The target, a DUF4258 domain-containing protein from Alphaproteobacteria, posed a problem of mixed chemistry. The site lay largely across β-strands, where greasy side chains sat among charges, hydroxyls and backbone groups. A binder had to cover the former without stripping the latter of water and leaving them unpaired.

Target sequence: MAFSMTRHARERTTARNIPPMIVEMIVEYGDSRECGAGARSYVLTGNSMRAIRKVAGKEIAKVIEPYRTQKAYVIENAGRIITAAFAYTH

Starting nanobody (VHH): QVQLQESGGGLVQAGGSLRLSCAASRSLSNIIVTNWYRQPPGMQRELVATITGDDITSYADSVKGRFTISRDRARNTVYLQMNSLKPEDTGVYYCNANEYSDRGRGFDDYWGQGTQVTVSS

Predicted starting complex, target first:
């Protein structure tokens, strides 16, 4: 599934080194919650990684795992990615 | 374990200004969003303003151009500057923060106790 990105989200994803494919994986496999005004936030969890390993395989999971440990998140509203960034600041 | 404390509310005349503060008991280094909500008398709580962990802001239509959300990371504090206040802005204002968690549900959610804002005509 592909989400449309705002210009701002694309710029921040590039600046934060989060490839669009990783954003899609976070949205597809991540846990989510409502975070105001119809927006949803998405994060990878241990269950997310287990599902990725099962569906996409161990090698893909190894590529994704660093984004979980660095606490990458995505905020989406109405099919648009508002931002994708790392929560872990240092 | 995180405590959020709102301050800065009070009684102000229409057209006046207030600055609300939401101070966290520790640095929220895994912060995803911080929100200000308000609950007008006899009404449901409504979202007022949002700031993301990477400083993207958004506002309810009713406050755009009058309210500004901002963050001071050194003080672990998020602010809501409220200008050109109207009686309709009266209510209890709540701070809410959502942080990334590796455990279980992936999120930790924190709420303050609220601060009263009363705008007289």
């Amino acid at each position: 599934m592909a989400f449309s990105m705002t210009r701002h989200a694309r710029e921040r994803t590039t600046a934060r080194n989060i490839p669009p494919m990783i954003v899609e994986m976070i949205v597809e496999y991540g846990d989510s919650r409502e975070c105001g005004a119809g927006a949803r936030s998405y994060v990878l969890t241990g269950n997310s990684m287990r599902a990725i390993r099962k569906v996409a395989g161990k090698e893909i999971a190894k590529v994704i795992e660093p984004y979980r440990t660095q606490k990458a998140y995505v905020i989406e509203n109405a099919g648009r990615i508002i931002t994708a960034a790392f929560a872990y600041t240092h | 374990q995180v405590q959020l404390q709102e301050s800065g509310g009070g009684l102000v005349q229409a057209g006046g200004s207030l600055r609300l503060s939401c101070a966290a008991s520790r640095s929220l280094s895994n912060i995803i969003v911080t929100n200000w909500y308000r609950q007008p008398p006899g009404m449901q709580r409504e979202l007022v303003a949002t700031i993301t962990g990477d400083d993207i802001t958004s506002y309810a239509d009713s406050v755009k151009g009058r309210f500004t959300i901002s963050r001071d990371r050194a003080r672990n504090t998020v602010y809501l500057q409220m200008n050109s206040l109207k009686p309709e802005d009266t209510g209890v204002y709540y701070c809410n923060a959502n942080e990334y968690s590796d455990r279980g549900r992936g999120f930790d959610d924190y709420w303050g106790q609220g601060t009263q804002v009363t705008v007289s005509s």

All structures were computed, and so was every verdict on whether binding rose, fell or held; nothing was measured. Numbering runs sequentially along each chain, not by an antibody scheme, and CDR1 to CDR3 are the nanobody's binding loops. A script made each round's changes to the best design so far, called the template. Changes always belong to the binder, and each contact names the binder's residue first and the target's second.

## Round 1: positions 32, 53 and 100

I32F+G53P+Y100E altered all three loops. Ile32 had rested on Tyr73 and Ile75, and Gly53's backbone had hydrogen-bonded to Tyr73. Tyr100 had lain against Val43 and Lys71 while bonding to the backbone of Leu44 and Arg68.

This sequence was predicted to bind far more loosely, and no reliable complex emerged. Added bulk, a stiffened backbone and a lost ring were all plausible causes.

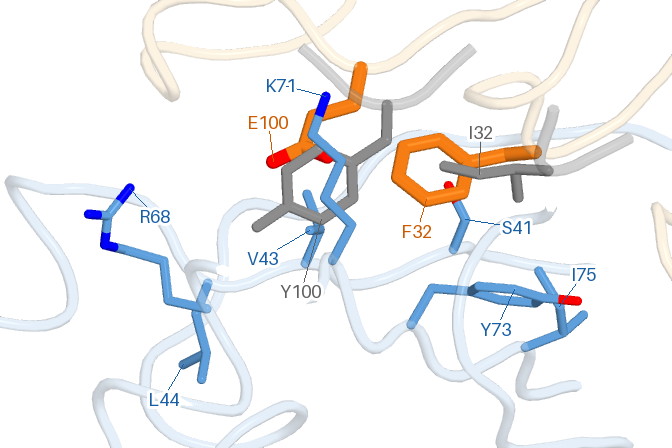
Y100E and I32F near target Val43, Lys71, Tyr73 and Ile75, with old side chains gray, new ones orange and target residues blue. These views use one predicted model apiece and draw its polar contacts as dashes; the text follows the consensus of the predictions, so the two can differ.

## Round 2: positions 57, 105 and 107

In T57I+R105S+F107H, Thr57 had made no lasting contact and Arg105 had grazed Asp31. Phe107, in CDR3, had spread over Asp31 to Arg33 and Ser41 to Val43.

Modelled with the target, the variant seemed a stronger binder and became the template. His107 kept much of that packing and hydrogen-bonded to Ser41's side chain and backbone, perhaps suiting this partly polar patch. Ile57 and Ser105 touched little or nothing, though the gain could not be assigned to one change.

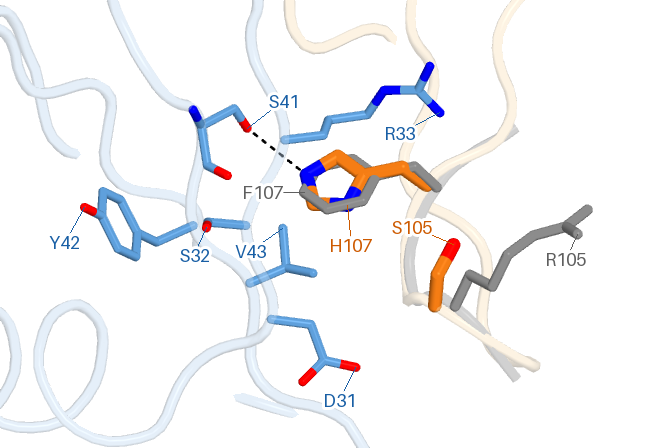
F107H and R105S with target Asp31, Arg33, Ser41 and Val43.

## Round 3: positions 32, 33 and 54

I32S+V33I+D54L replaced Ile32, on Tyr73 and Ile75, and Val33, which brushed Cys35. In CDR2, Asp54 had hydrogen-bonded to Tyr73 and Thr83 and packed against Ala85.

Predicted recognition was far poorer, with no dependable placement. Serine offered little hydrophobic surface and leucine no side-chain hydrogen bonds, so either may have mismatched its patch.

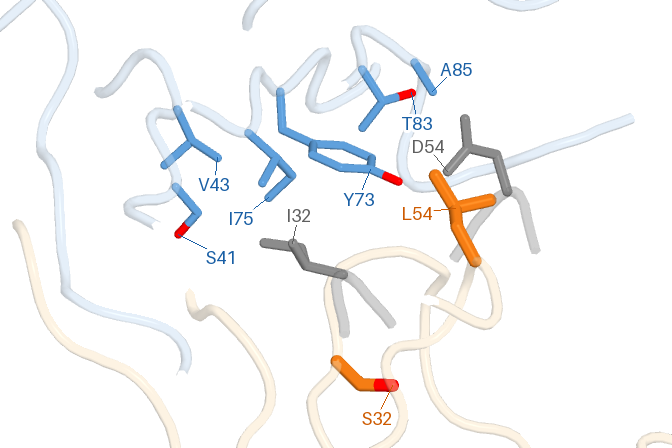
D54L and I32S with target Tyr73, Ile75, Thr83 and Ala85.

## Round 4: positions 53, 98 and 109

Before G53L+N98H+D109Y, Gly53 had skimmed Tyr73, Asn98 had skimmed Arg33 and Ser41, and Asp109 had formed a salt bridge with Arg33.

The new sequence was expected to bind more loosely. Leu53 reached Tyr73 and Ala87, His98 met Cys35, and Tyr109 lay against Arg33. The added packing may not have repaid the loss of the salt bridge and of Asn30's contact with Lys71.

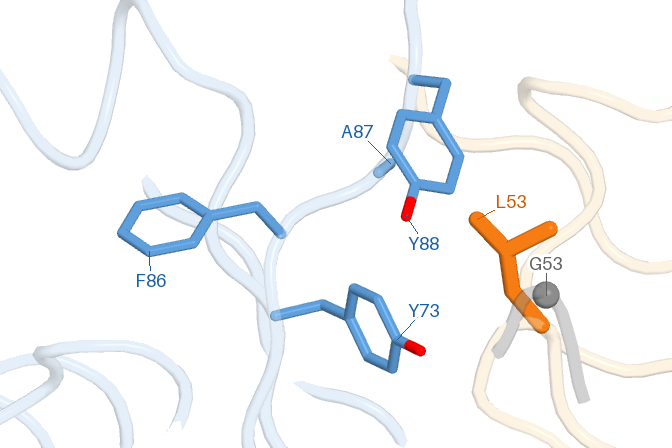
G53L with target Tyr73, Phe86, Ala87 and Tyr88.

## Round 5: positions 100 and 107

Y100E+H107F exchanged Tyr100, on Val43 and Lys71, and His107, bonded to Ser41.

In the modelled complex, this variant appeared a weaker binder. Glu100 still touched Val43 and Lys71 but lost the bonds to the target's backbone and formed no salt bridge. Phe107 regained its broad footprint without bonding to Ser41. Either loss could have mattered. Because Y100E had a credible pose here, round 1's collapse probably involved its companions.

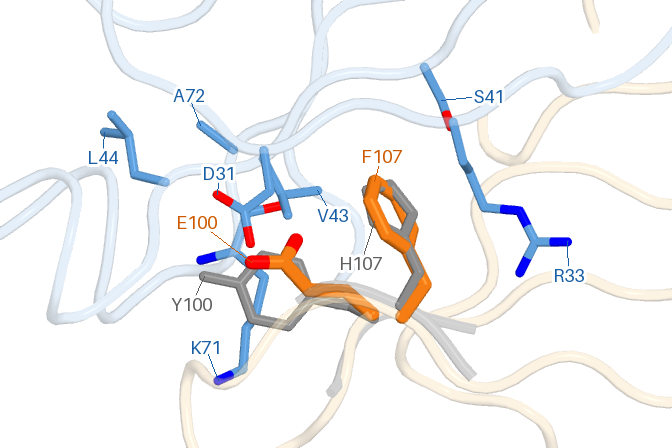
H107F and Y100E with target Arg33, Ser41, Val43, Leu44 and Lys71.

## Round 6: positions 30, 98 and 100

N30D+N98Y+Y100D changed Asn30 and Tyr100, both against Lys71, and Asn98, at the edge of Arg33.

Computed recognition fell steeply, and the binder found no convincing position. Acids near a lysine might look attractive, but aspartate probably could not match tyrosine's reach or cover the target's Val43. The bulkier Tyr98 was another suspect.

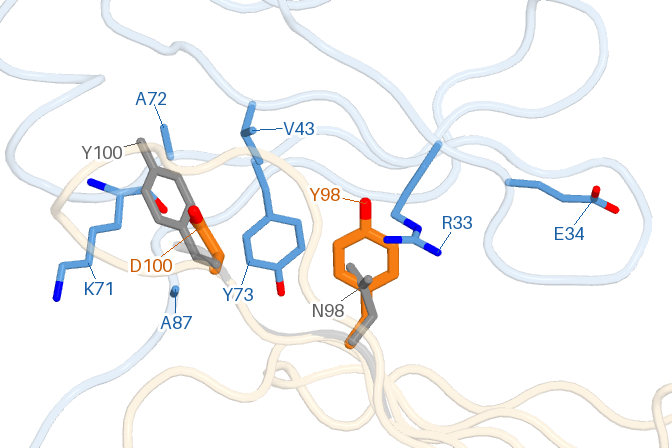
Y100D and N98Y, overlaid on the template's pose, with target Arg33, Val43 and Lys71.

## Round 7: positions 29, 32 and 52

In S29G+I32D+T52M, Ser29 had only grazed Ala87 to Thr89, whereas Ile32 and Thr52 had both leaned on Ile75.

Binding was predicted to be much looser, and the complex was too uncertain to interpret. A charge and a longer side chain arriving together may have spoiled the hydrophobic fit around the target's Ile75.

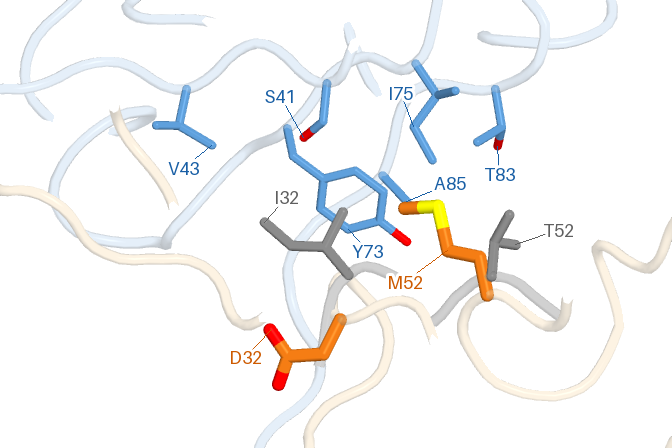
T52M and I32D, superposed on the template's pose, with target Tyr73, Ile75 and Thr83.

## Round 8: positions 33, 56 and 107

V33I+I56L+H107I replaced Val33, just reaching Cys35; Ile56, on Thr83; and His107, bonded to Ser41.

The modelled variant seemed a stronger binder and took over as the template. Ile33, one carbon larger than valine, packed against Cys35 and Ile75, while Leu56 lightly touched Ile82 and Thr83. Ile107 kept histidine's packing partners without its hydrogen bonds, so those were evidently dispensable here. Better filling at position 33 was a plausible, unisolated source of the gain.

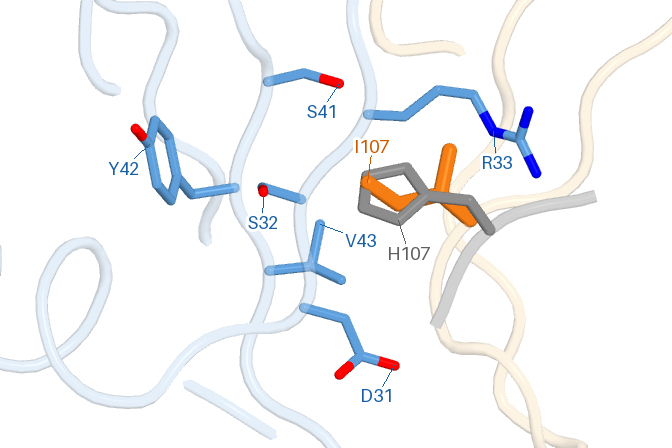
H107I with target Ser32, Arg33, Ser41 and Val43.

## Round 9: positions 31, 104 and 105

I31L+G104N+S105N concerned the rim. Ile31 had brushed Tyr73 and Ala87, Gly104 had brushed Thr45, and Ser105 had brushed Asp31 and Thr45.

Predicted recognition was poorer. Leu31 and Asn105 kept the same faint contacts, and Asn104 had none that lasted. These small differences did not explain the decline.

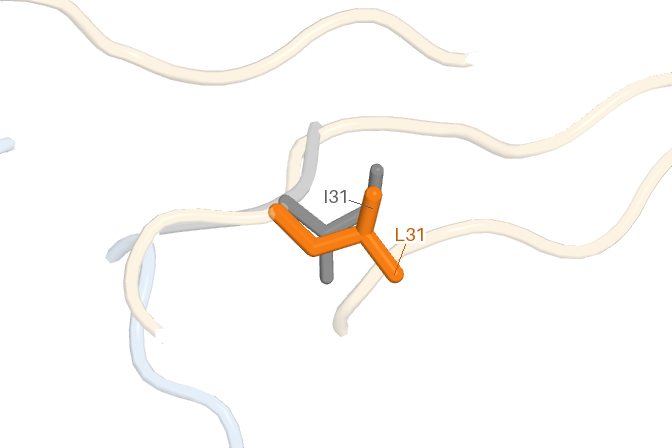
I31L, with no target residue near enough to draw.

## Round 10: positions 33, 56 and 109

Before I33E+L56F+D109Q, Ile33 had packed on Cys35 and Ile75, Leu56 had skimmed Ile82 and Thr83, and Asp109 had paired with Arg33.

This sequence was expected to bind far more loosely. Phe56 reached His8 and Ile82, but Glu33 put a charge against nonpolar neighbours and Gln109 could not form the salt bridge. The binder's Asn35 also lost its hydrogen bond to Cys35's backbone. Both the misplaced charge and the missing one probably cost something.

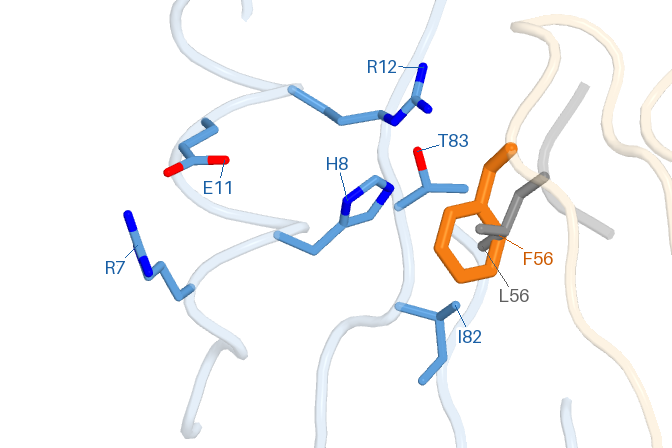
L56F with target His8, Arg12, Ile82 and Thr83.

## Round 11: positions 30, 33 and 105

N30I+I33Y+S105K replaced Asn30, now hydrogen-bonded to Lys71; Ile33, on Cys35 and Ile75; and the peripheral Ser105, near Asp31.

In the model, the variant looked a much weaker binder. Ile30 touched Lys71 without bonding, and Lys105 gained no salt bridge. Tyr33 bonded to Glu34's backbone but left Ile75, suggesting that a large polar ring fitted this spot less well than a compact aliphatic group.

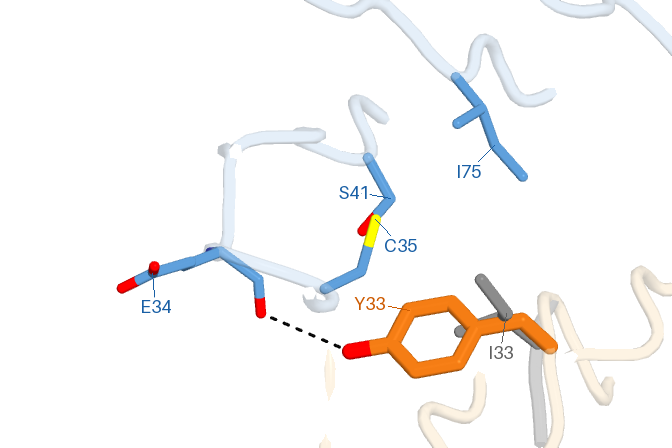
I33Y with target Glu34, Cys35, Ser41 and Ile75.

## Round 12: positions 32, 54 and 56

In I32F+D54T+L56Y, Ile32 had covered Tyr73 and Ile75, Asp54 had bonded to Tyr73 and Thr83, and Leu56 had grazed Ile82 and Thr83.

Computed recognition was far poorer, without a trustworthy pose. The rings may have crowded the interface, and threonine, although polar, may have lacked the shape to reproduce aspartate's bonds.

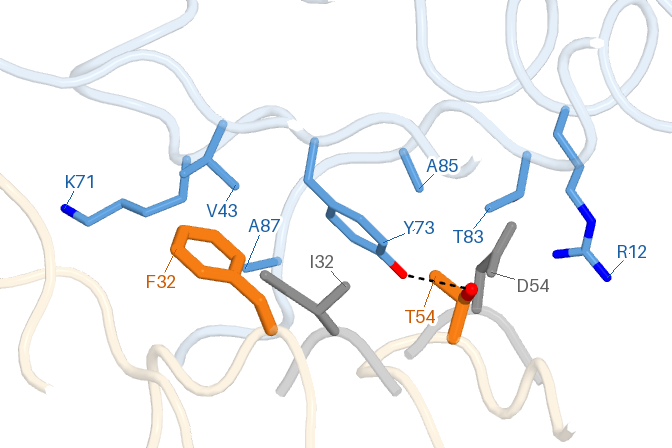
D54T and I32F with target Tyr73, Thr83 and Ala85.

## Round 13: positions 33 and 100

I33E+Y100W changed Ile33, on Cys35 and Ile75, and Tyr100, which lay on Val43 and Lys71 and bonded to Leu44's backbone.

The sequence was predicted to bind much more loosely, and no settled complex emerged. Tryptophan remained aromatic but was wider and lacked the hydroxyl. Glu33, already suspect from round 10, could equally have been responsible.

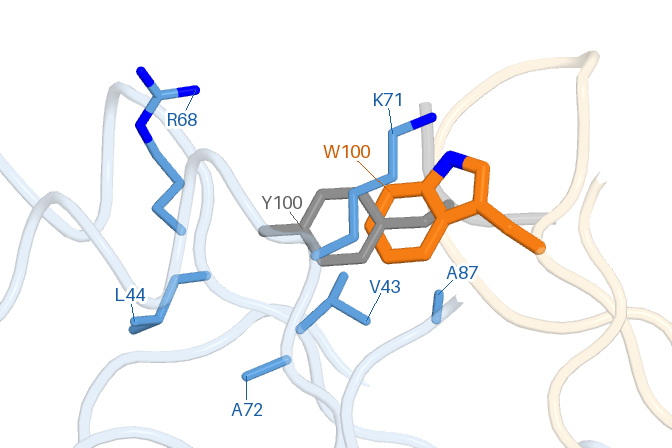
Y100W with target Val43, Leu44, Arg68 and Lys71.

## Round 14: positions 31, 32 and 54

I31V+I32V+D54T trimmed Ile31, lightly touching Tyr73 and Ala87, and Ile32, on Tyr73 and Ile75. It also replaced Asp54, bonded to Tyr73 and Thr83.

The modelled variant seemed a far weaker binder and could not be placed reliably. The changes looked mild, but all surrounded the target's Tyr73, where reduced packing and disturbed hydrogen bonds may have compounded each other.

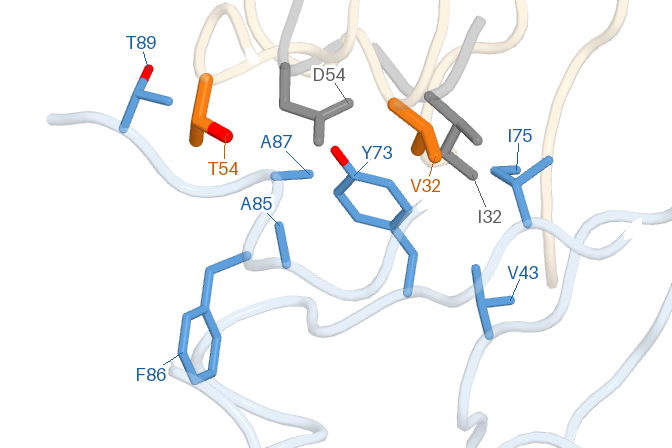
D54T and I32V with target Tyr73, Ile75, Ala85 and Ala87.

## Round 15: positions 98 and 107

Before N98L+I107H, Asn98 had only skirted Arg33 to Cys35 and Ser41, and Ile107 had packed on Ser32, Arg33, Ser41 and Val43.

Predicted recognition was better, and both changes entered the template. Leu98 settled against Arg33, whose long stem offers nonpolar surface. His107 retained the packing and added hydrogen bonds to Asp31, Ser41 and, through its own backbone, Arg33. Together they apparently outweighed the loss of Asn30's bond to Lys71 and Asp109's packing on Arg33.

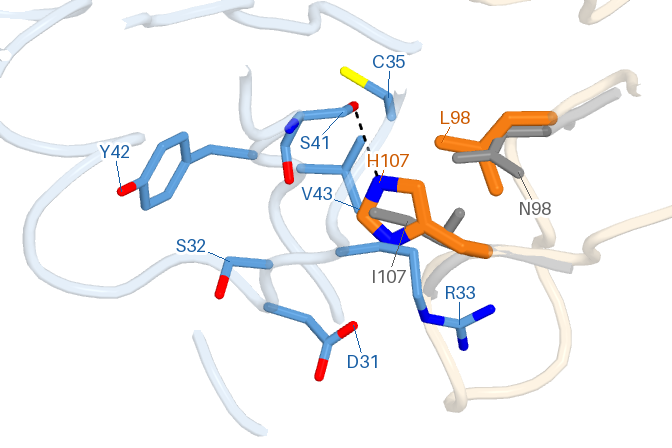
I107H and N98L with target Asp31, Arg33, Cys35 and Ser41.

## Round 16: positions 53, 55 and 100

G53M+D55F+Y100R replaced Gly53, backbone-bonded to Tyr73; Asp55, which had no regular partner; and Tyr100, on Val43 and Lys71.

Much looser binding was predicted, with no credible pose. Arginine would have brought positive charge toward the target's Lys71 and Arg68, while methionine may have crowded CDR2 where glycine had allowed a close approach.

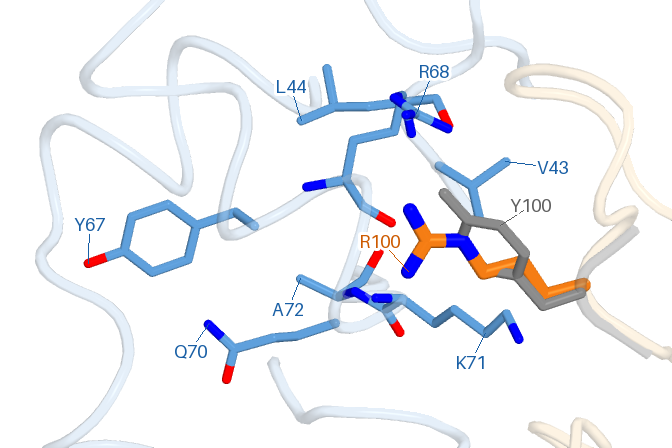
Y100R, laid onto the template's pose, with target Val43, Arg68 and Lys71.

## Round 17: positions 30, 31 and 54

In N30H+I31V+D54N, Asn30 had rested on Lys71, Ile31 had grazed Tyr73 and Ala87, and Asp54 had bonded to Tyr73 and Thr83.

As modelled, the variant seemed to bind about equally well, and the template stayed. Asn54 kept those hydrogen bonds, suggesting that shape and polarity mattered more than charge. His30 added a bond to Ala87's backbone, Val31 remained marginal, and Gly53 lost its bond to Tyr73, so small effects may have cancelled.

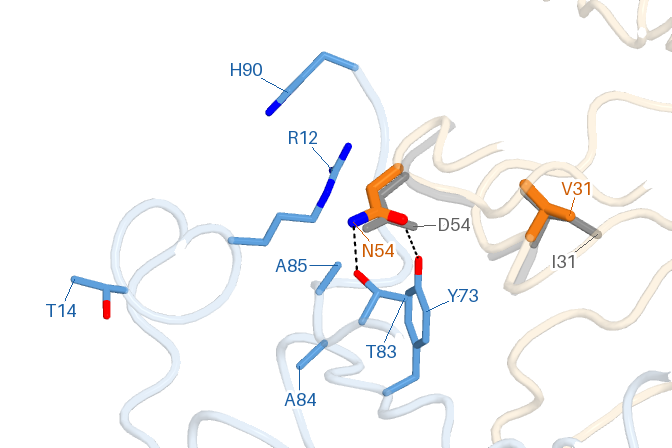
D54N and I31V with target Arg12, Tyr73, Thr83 and Ala85.

## Round 18: positions 32 and 35

I32W+N35V changed Ile32, on Tyr73 and Ile75, and Asn35, hydrogen-bonded to the backbone of the target's Cys35.

Predicted recognition was far poorer, and the binder's position was unresolved. Tryptophan was probably too large, and valine's side chain could not supply the hydrogen bond.

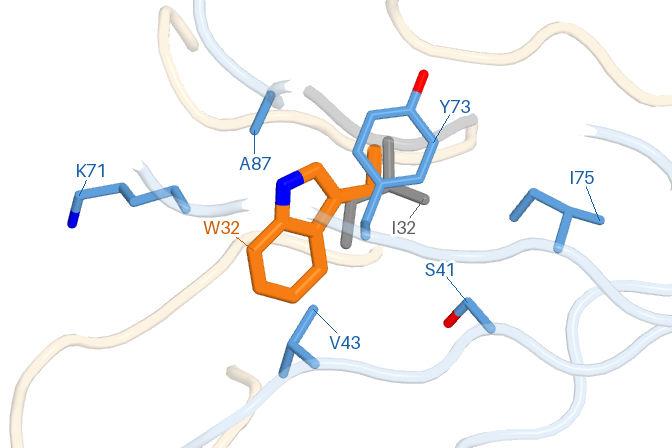
I32W with target Val43, Tyr73 and Ile75.

## What the predictions favored

The best design came from round 15 and differed from the start by V33I+I56L+T57I+N98L+R105S+F107H. Its modelled interface was confident and its predicted binding far better.

Final sequence: QVQLQESGGGLVQAGGSLRLSCAASRSLSNIIITNWYRQPPGMQRELVATITGDDLISYADSVKGRFTISRDRARNTVYLQMNSLKPEDTGVYYCNALEYSDRGSGHDDYWGQGTQVTVSS

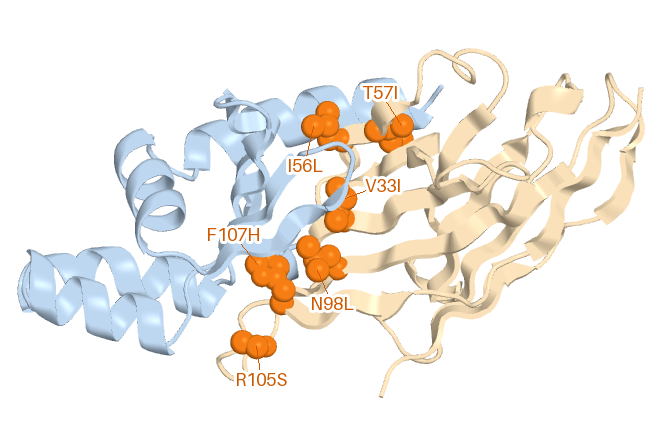
The final complex, with the target pale blue, the binder pale orange and side chains that differ from the start as orange spheres.

Since changes always came in groups, these preferences were inferences. On the target's Tyr73, Ile75 and Cys35, the predictions favored medium aliphatic side chains: isoleucine at binder positions 32 and 33. Every variant replacing Ile32 lost its reliable pose. CDR2 did best with Thr52 on Ile75, an unencumbered Gly53, and aspartate or asparagine at 54 bonding to Tyr73 and Thr83.

In CDR3, they favored Tyr100, covering Val43 and Lys71 while bonding to Leu44's backbone, and Leu98 against Arg33. Position 107 needed to pack over Ser32, Arg33, Ser41 and Val43; isoleucine served, but histidine also paired with the polar groups. Asn35 and Asp109 seemed worth keeping.

The things to avoid were charges or large rings at 32 and 33, bulk or proline at 53, leucine or threonine at 54, and charged residues or tryptophan in place of Tyr100.